Scientist: The target is the transglycosylase SLT domain-containing protein from Candidatus Vogelbacteria, possibly one domain of it.

Target sequence: MLLANATAPLVTSNQPVIEKTLEQIIIDEANLAGVDGRLAVKVAFCESTLRQFDKETGEPLRGVHNPQDVGLFQINERFHLEASQKLGYDIYSLEGNIDYAVYLMKKDGLRHWKFSQPCWSQEGETIAKK

Starting nanobody sequence: QVQLQESGGGLVQPGGSLRLSCSASGSISKFAYLGWYRQALGKQRELVANIIRSGNTFYIDSVKGRFTISRDNAKNMVYLQMNSLKPEDTAVYFCNALRPSPSDYRIVYIYWGQGTQVTVSS

The predicted pose of the binder on its target:
Amino acid sequence: MLLANATAPLVTSNQPVIEKTLEQIIIDEANLAGVDGRLAVKVAFCESTLRQFDKETGEPLRGVHNPQDVGLFQINERFHLEASQKLGYDIYSLEGNIDYAVYLMKKDGLRHWKFSQPCWSQEGETIAKK
Amino acid sequence: QVQLQESGGGLVQPGGSLRLSCSASGSISKFAYLGWYRQALGKQRELVANIIRSGNTFYIDSVKGRFTISRDNAKNMVYLQMNSLKPEDTAVYFCNALRPSPSDYRIVYIYWGQGTQVTVSS
């Protein structure tokens, strides 16, 4: 709450460890960008069960059916790596995966996650709102 | 508990070089990523460079070809070599690390250093 991801206050040497859930990080980053944070969490849950990293190896999570799909939002690196880098997003990092996904949602809606639509659209049409 | 401490900041002329170091008080081998952020006066903190556990690196466009991030797991150090410095690079530079909780991968621990000032004289 006090320390946002990239906007921590200028400060002191009390150097606290910041503990956050992935859900909280997604909500905060999406809402800051004007994207519905609860919807973004549903998409991430449907894509990766809210995982950025492989539990066993610690590497960025990769899709079972398509190993080019990376992280929380299963961003396909073959199609998106160059574009995300030009915009300053590191899709292999937690923050960059979220921020690039949110950029796409803002630009293109949810069409990049159409395959998981049966999962994230279950509670009706709130998807279209933001 | 890991503590991060930056060093190597200072005043430099345009075109000059600096090497930032980040010393960790514990093992960095288990962090999912390590990185450098910077915050110019009156601006939001921005990512500069990341290095993930596998060794892959990322740089924002404004520093590509000029900055190099590296890590030394044996010494628990992260470095940022900054060449061809410009006045626009003037900022406080922060070392950053992220580690998933070993007991619940939906929880992450985020670590920040205190920052080191880099000033490129105009």
């Amino acid at each position: 709450m006090l320390l946002a991801n990239a906007t921590a206050p200028l400060v002191t040497s009390n150097q606290p460890v910041i503990e956050k859930t992935l859900e909280q990080i997604i909500i905060d980053e999406a809402n800051l960008a004007g994207v519905d944070g609860r919807l973004a969490v549903k998409v991430a849950f449907c894509e990766s069960t809210l995982r950025q990293f492989d539990k066993e190896t610690g590497e960025p999570l990769r899709g079972v059916h398509n190993p080019q799909d990376v992280g929380l939002f299963q961003i396909n690196e073959r199609f998106h790596l160059e574009a995300s880098q030009k915009l300053g997003y590191d899709i292999y990092s937690l923050e960059g995966n979220i921020d690039y996904a949110v950029y796409l949602m803002k630009k293109d809606g949810l069409r990049h996650w159409k395959f998981s639509q049966p999962c994230w659209s279950q509670e009706g049409e709130t998807i279209a709102k933001k | 508990q890991v503590q991060l401490q930056e060093s190597g900041g200072g005043l430099v002329q345009p075109g000059g070089s600096l090497r930032l170091s980040c010393s960790a008080s514990g093992s960095i081998s288990k962090f999912a990523y390590l990185g450098w952020y910077r915050q110019a006066l009156g601006k939001q903190r921005e990512l500069v460079a990341n290095i993930i556990r596998s060794g892959n690196t990322f740089y924002i466009d404004s520093v590509k070809g000029r900055f190099t991030i590296s890590r030394d797991n044996a010494k628990n150090m992260v470095y940022l070599q900054m060449n061809s410095l410009k006045p626009e690079d003037t900022a406080v530079y922060f070392c950053n690390a992220l580690r998933p909780s070993p007991s619940d991968y939906r929880i992450v621990y985020i670590y920040w250093g205190q920052g080191t000032q880099v000033t490129v004289s105009s």

Colleague: All the structures here are computed, and whether binding rises or falls is a prediction that no measurement has confirmed.

Scientist: Numbering sequentially along each chain, what does P100V in the nanobody's CDR3 do?

Colleague: Predicted binding is stronger. Pro100 rests against the target's Phe53, and Val100 does the same. The contacts don't explain the gain, though valine may fit the ring better or free the backbone from proline's constraint. This candidate becomes the reference.

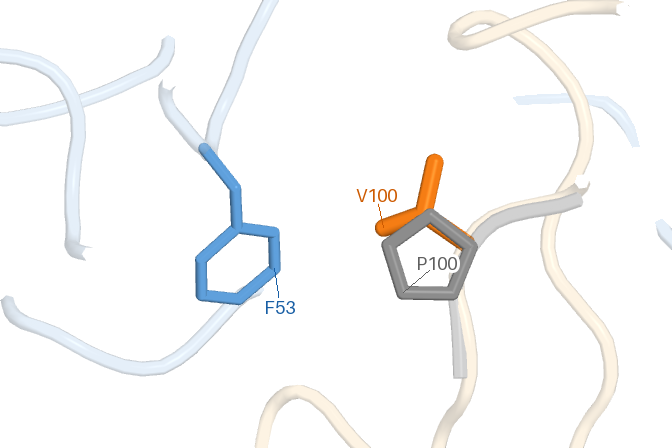
P100V beside the target's Phe53, with the old side chain gray, the new one orange and target residues blue. In every panel, a dashed line is a polar contact in that particular model; the description keeps to bonds found in a majority of the models.

Scientist: What about I52V, in CDR2?

Colleague: That gives a predicted loss. Ile52 lies against the target's Pro60, while valine, one carbon smaller, makes no lasting contact with the target. The position seems to need more reach, so the reference keeps Ile52.

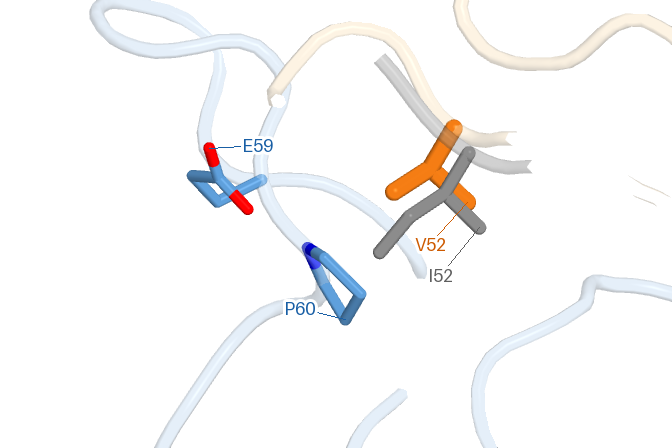
I52V with the target's Glu59 and Pro60.

Scientist: How does I110T fare in CDR3?

Colleague: Predicted affinity is much lower. Ile110 touches the target's Leu3 and forms a backbone hydrogen bond with Ile18, in a target strand. With threonine, the complex has no reliable modelled arrangement, so I can't describe new contacts. A smaller, polar side chain probably suits these hydrophobic surroundings poorly. Ile110 stays.

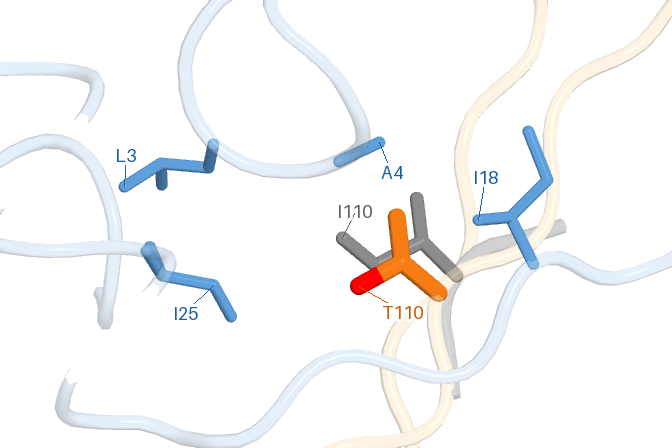
I110T with the target's Leu3, Ala4, Ile18 and Ile25.

Scientist: And Y111F, one position along?

Colleague: The predicted effect is negative. Both rings sit against the target's Val17, so the contacts leave the loss unexplained. The substitution removes only the hydroxyl, which suggests that this group contributes something, and the reference retains tyrosine.

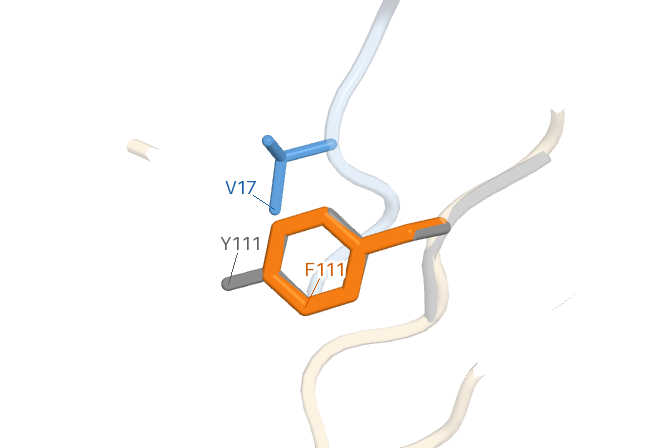
Y111F next to the target's Val17.

Scientist: Back at position 110, what happens with I110M?

Colleague: It is predicted to destabilize the complex greatly. Methionine preserves the backbone hydrogen bond to the target's Ile18 but loses the contact with Leu3. Hydrophobicity alone appears insufficient here, and a compact, branched side chain may fit better than a long, flexible one. Isoleucine remains.

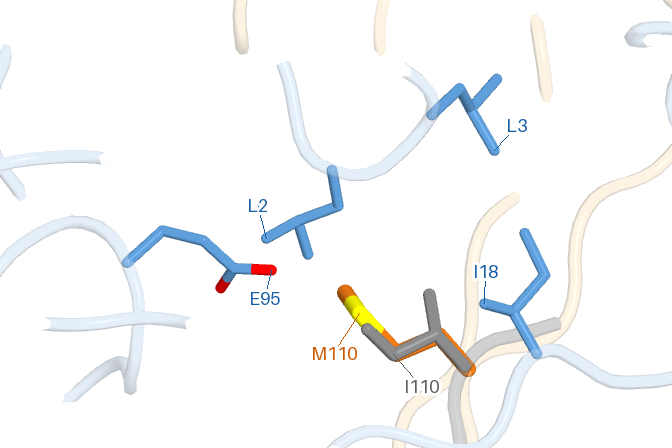
I110M with the target's Leu2, Leu3, Ile18 and Glu95.

Scientist: What does R53Y do in CDR2?

Colleague: It brings a large predicted loss. The binder's Arg53 only grazes the target's loop at Thr57, Gly58 and Glu59, yet the tyrosine candidate yields no trustworthy docked structure. Arginine's positive charge may complement Glu59, or a rigid ring may be hard to accommodate, but such light contacts can't settle the cause. We keep Arg53.

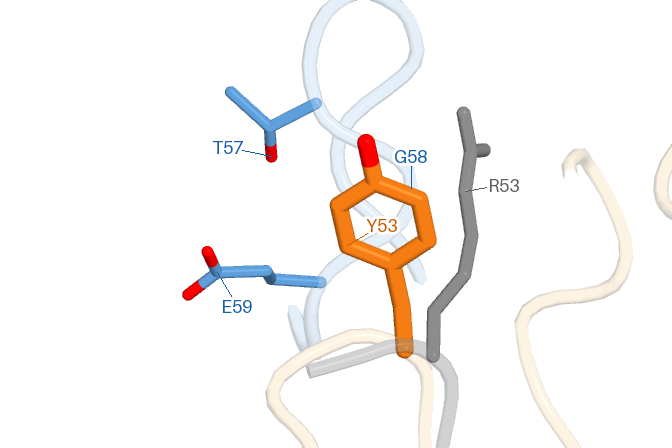
R53Y with the target's Thr57, Gly58 and Glu59.

Scientist: And its neighbour, with S54A?

Colleague: Predicted binding is weaker. Ser54 hydrogen-bonds to the target's Glu59 through both its backbone and its side chain, and alanine retains only the backbone bond. A hydroxyl is a good donor to a carboxylate, so its removal is the likely cause. Serine stays in the reference.

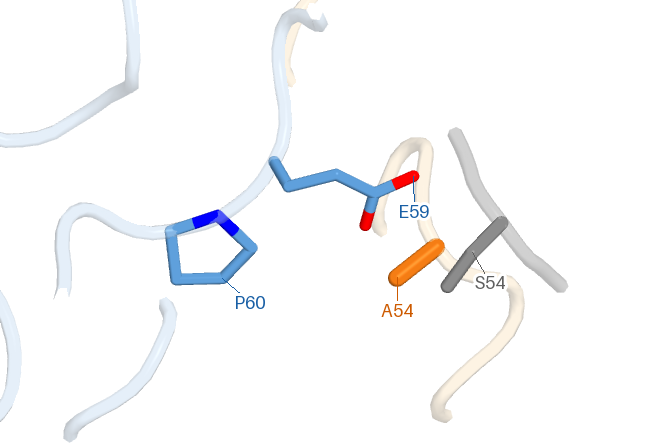
S54A with the target's Glu59 and Pro60.

Scientist: How about R106K, in CDR3?

Colleague: Predicted affinity is lower. Arg106 makes a backbone hydrogen bond with the target's Leu22 and lays its side chain against Leu50. Lysine keeps the bond and the positive charge but no longer touches Leu50. I infer that charge alone can't replace arginine's length and flat guanidinium group. The substitution is dropped.

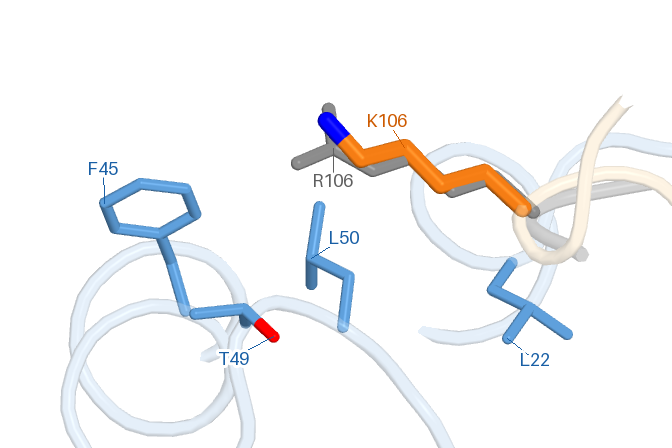
R106K with the target's Leu22, Phe45, Thr49 and Leu50.

Scientist: What comes of Y105W in the same loop?

Colleague: Predicted binding is essentially unchanged. Tyr105 hydrogen-bonds to the backbone of the target's Thr49 and leans on Leu50 and Arg51, whereas tryptophan lies against Lys55 instead. One set of contacts may compensate for the other. With no clear advantage to the swap, Tyr105 remains.

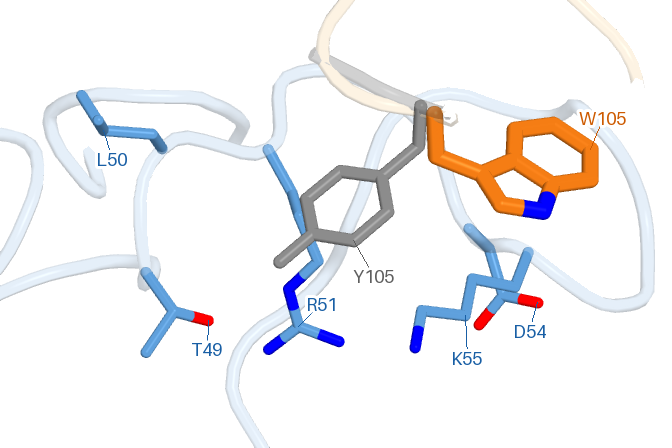
Y105W with the target's Thr49, Leu50, Arg51, Asp54 and Lys55.

Scientist: What if position 106 takes R106F?

Colleague: The predicted effect is strongly negative. Like arginine, phenylalanine makes the backbone bond with the target's Leu22 and touches Leu50, so the contacts don't account for it. Taken with lysine, this suggests that neither charge nor contact with Leu50 is enough by itself. Arginine offers both, and it stays.

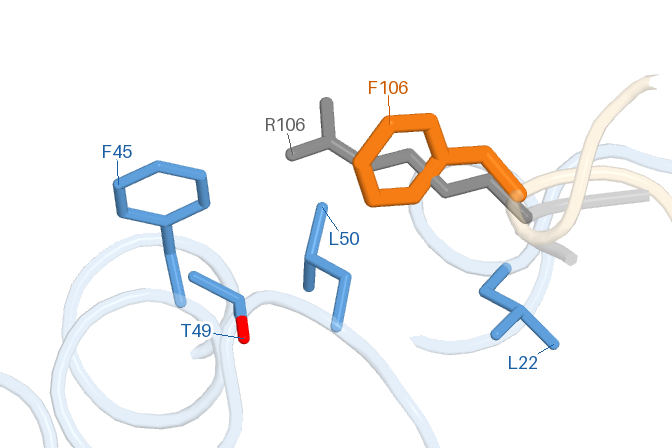
R106F with the target's Leu22, Phe45, Thr49 and Leu50.

Scientist: What is the result for Y111M?

Colleague: There is a predicted loss. Methionine still touches the target's Val17. Elsewhere, the binder's Arg53 gains a hydrogen bond to the Thr57 backbone and its Gln114 meets the target's Gln15, while its Val108 loses contact with Leu94. These mixed shifts give no clear explanation. Since phenylalanine also falls short, the site seems to prefer tyrosine's ring and hydroxyl together, and Tyr111 is retained.

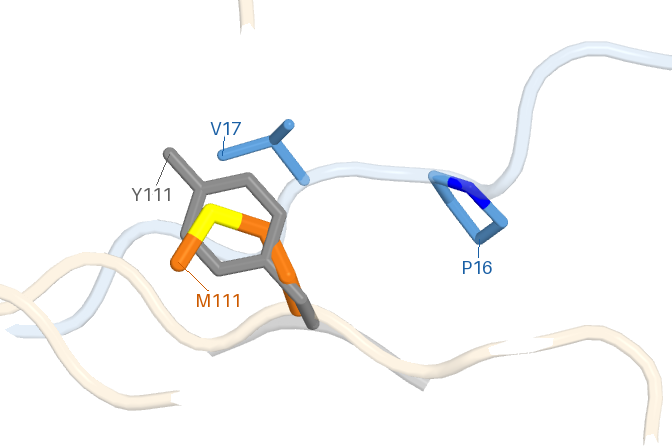
Y111M with the target's Pro16 and Val17.

Scientist: Turning to CDR1, what does L34M do?

Colleague: It is predicted to stabilize the complex. Neither leucine nor methionine makes a persistent contact with the target, but the binder's neighbouring Tyr33 gains a hydrogen bond to the backbone of the target's Leu94. Position 34 usually points into a nanobody's core, so methionine may act indirectly by adjusting how the loop sits. The reference now carries P100V+L34M.

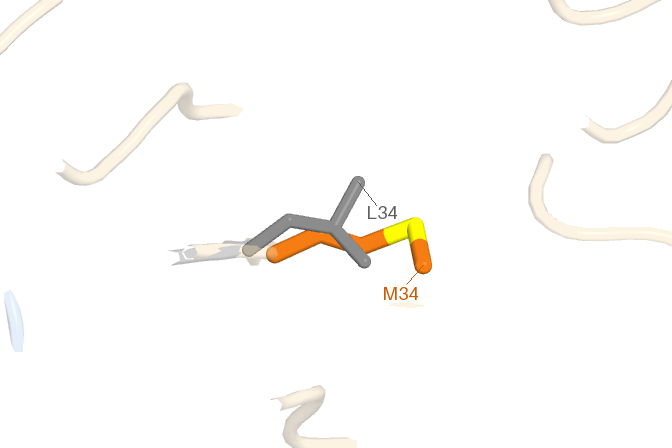
L34M, with no target residue near enough to be drawn.

Scientist: And Y33I, right beside it?

Colleague: Predicted affinity is higher. Isoleucine keeps tyrosine's contacts with the target's Phe53 and Ser93 but gives up that hydrogen bond to Leu94, and the binder's Leu98 loses touch with Phe53. Those losses don't explain a gain. A smaller hydrophobic side chain may simply fit more comfortably, and the bond appears dispensable. Y33I joins the reference.

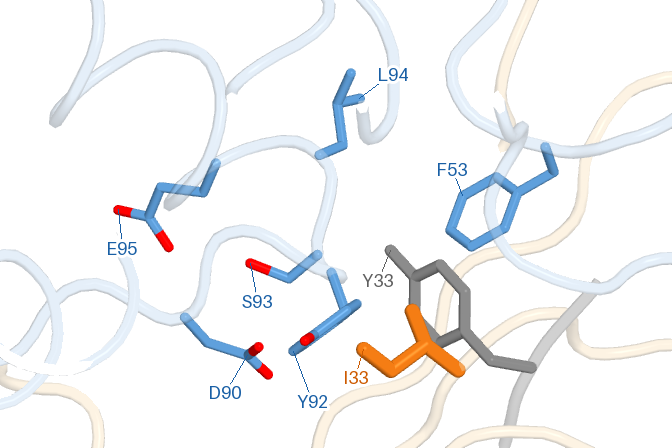
Y33I with the target's Phe53, Asp90, Tyr92, Ser93, Leu94 and Glu95.

Scientist: Returning to CDR2, how does I52Y fare?

Colleague: The predicted effect is positive. Isoleucine touches only the target's Pro60. Tyrosine keeps that contact, extends to Asp90 and Tyr92, and hydrogen-bonds to Asp90 and the backbones of Tyr92 and Ser93. Meanwhile, the binder's Leu98 regains the target's Phe53 as Ile33 loses it.

This fits the valine result: a shorter side chain loses its hold, while a longer one with a polar tip can apparently bridge two target loops. The reference becomes P100V+L34M+Y33I+I52Y.

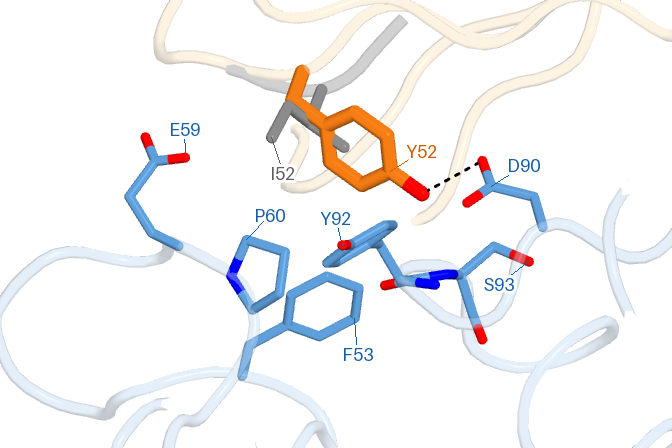
I52Y with the target's Phe53, Glu59, Pro60, Asp90, Tyr92 and Ser93.

Scientist: What about I110L in CDR3?

Colleague: The predicted effect is about neutral. In this reference, Ile110 both nestles against the target's Ile18 and forms the backbone hydrogen bond with it, and leucine does likewise. Set beside threonine and methionine, that suggests the position needs a branched, fully nonpolar side chain of this size. The reference keeps isoleucine.

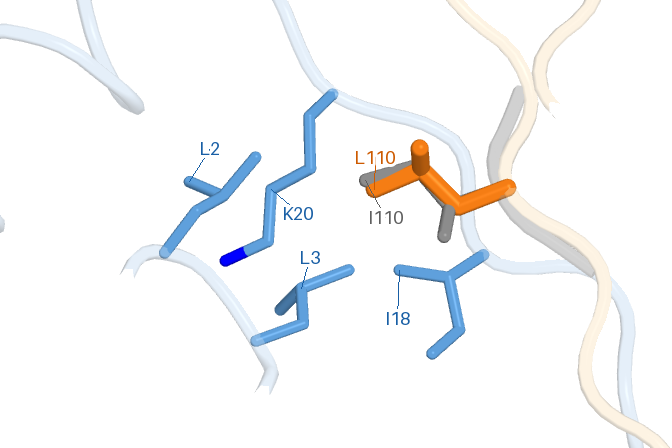
I110L with the target's Leu2, Leu3, Ile18 and Lys20.

Scientist: Which design is best overall?

Colleague: The one with P100V+L34M+Y33I+I52Y. Its predicted binding is much stronger than the starting nanobody's, and its interface is modelled with confidence.

Final sequence: QVQLQESGGGLVQPGGSLRLSCSASGSISKFAIMGWYRQALGKQRELVANIYRSGNTFYIDSVKGRFTISRDNAKNMVYLQMNSLKPEDTAVYFCNALRVSPSDYRIVYIYWGQGTQVTVSS

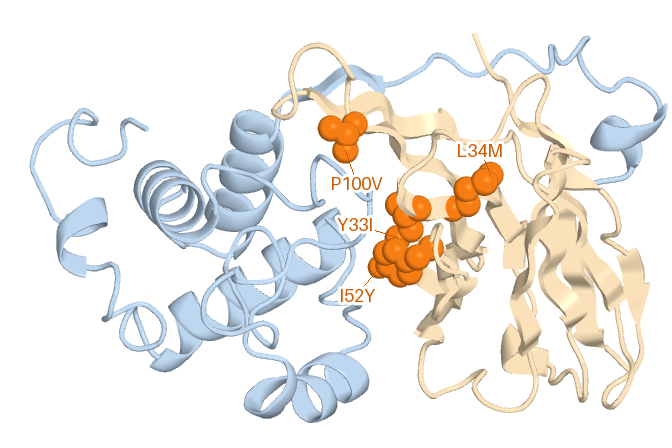
The whole final complex, with the target pale blue, the binder pale orange and the side chains that differ from the start as orange spheres.

Scientist: So what does this target want from a binder?

Colleague: The predictions favor a CDR3 that runs along the target's strand, with binder positions 106, 108 and 110 making backbone hydrogen bonds to Leu22, Lys20 and Ile18. The side chains matter too: arginine at 106, isoleucine or leucine at 110, and tyrosine at 111 against Val17. Position 105 accepts tyrosine or tryptophan.

In CDR2, they favor tyrosine at 52, reaching from the target's Pro60 to Asp90, Tyr92 and Ser93, along with arginine at 53 and a serine hydroxyl at 54 for Glu59. Valine is preferred at 100, against the target's Phe53, as are isoleucine at 33, against Ser93, and methionine behind the interface at 34. The binder's Tyr37 and Asn50 also hydrogen-bond to Glu95 and Asp90, and its Phe58 meets Gln85, Tyr89 and Asp90, though no candidate tests those positions.

The predictions argue against shortening position 52 or removing the hydroxyl at 54, and against phenylalanine or methionine at 111 and lysine at 106. The largest predicted losses come from threonine or methionine at 110, tyrosine at 53 and phenylalanine at 106, so those are the substitutions most worth avoiding.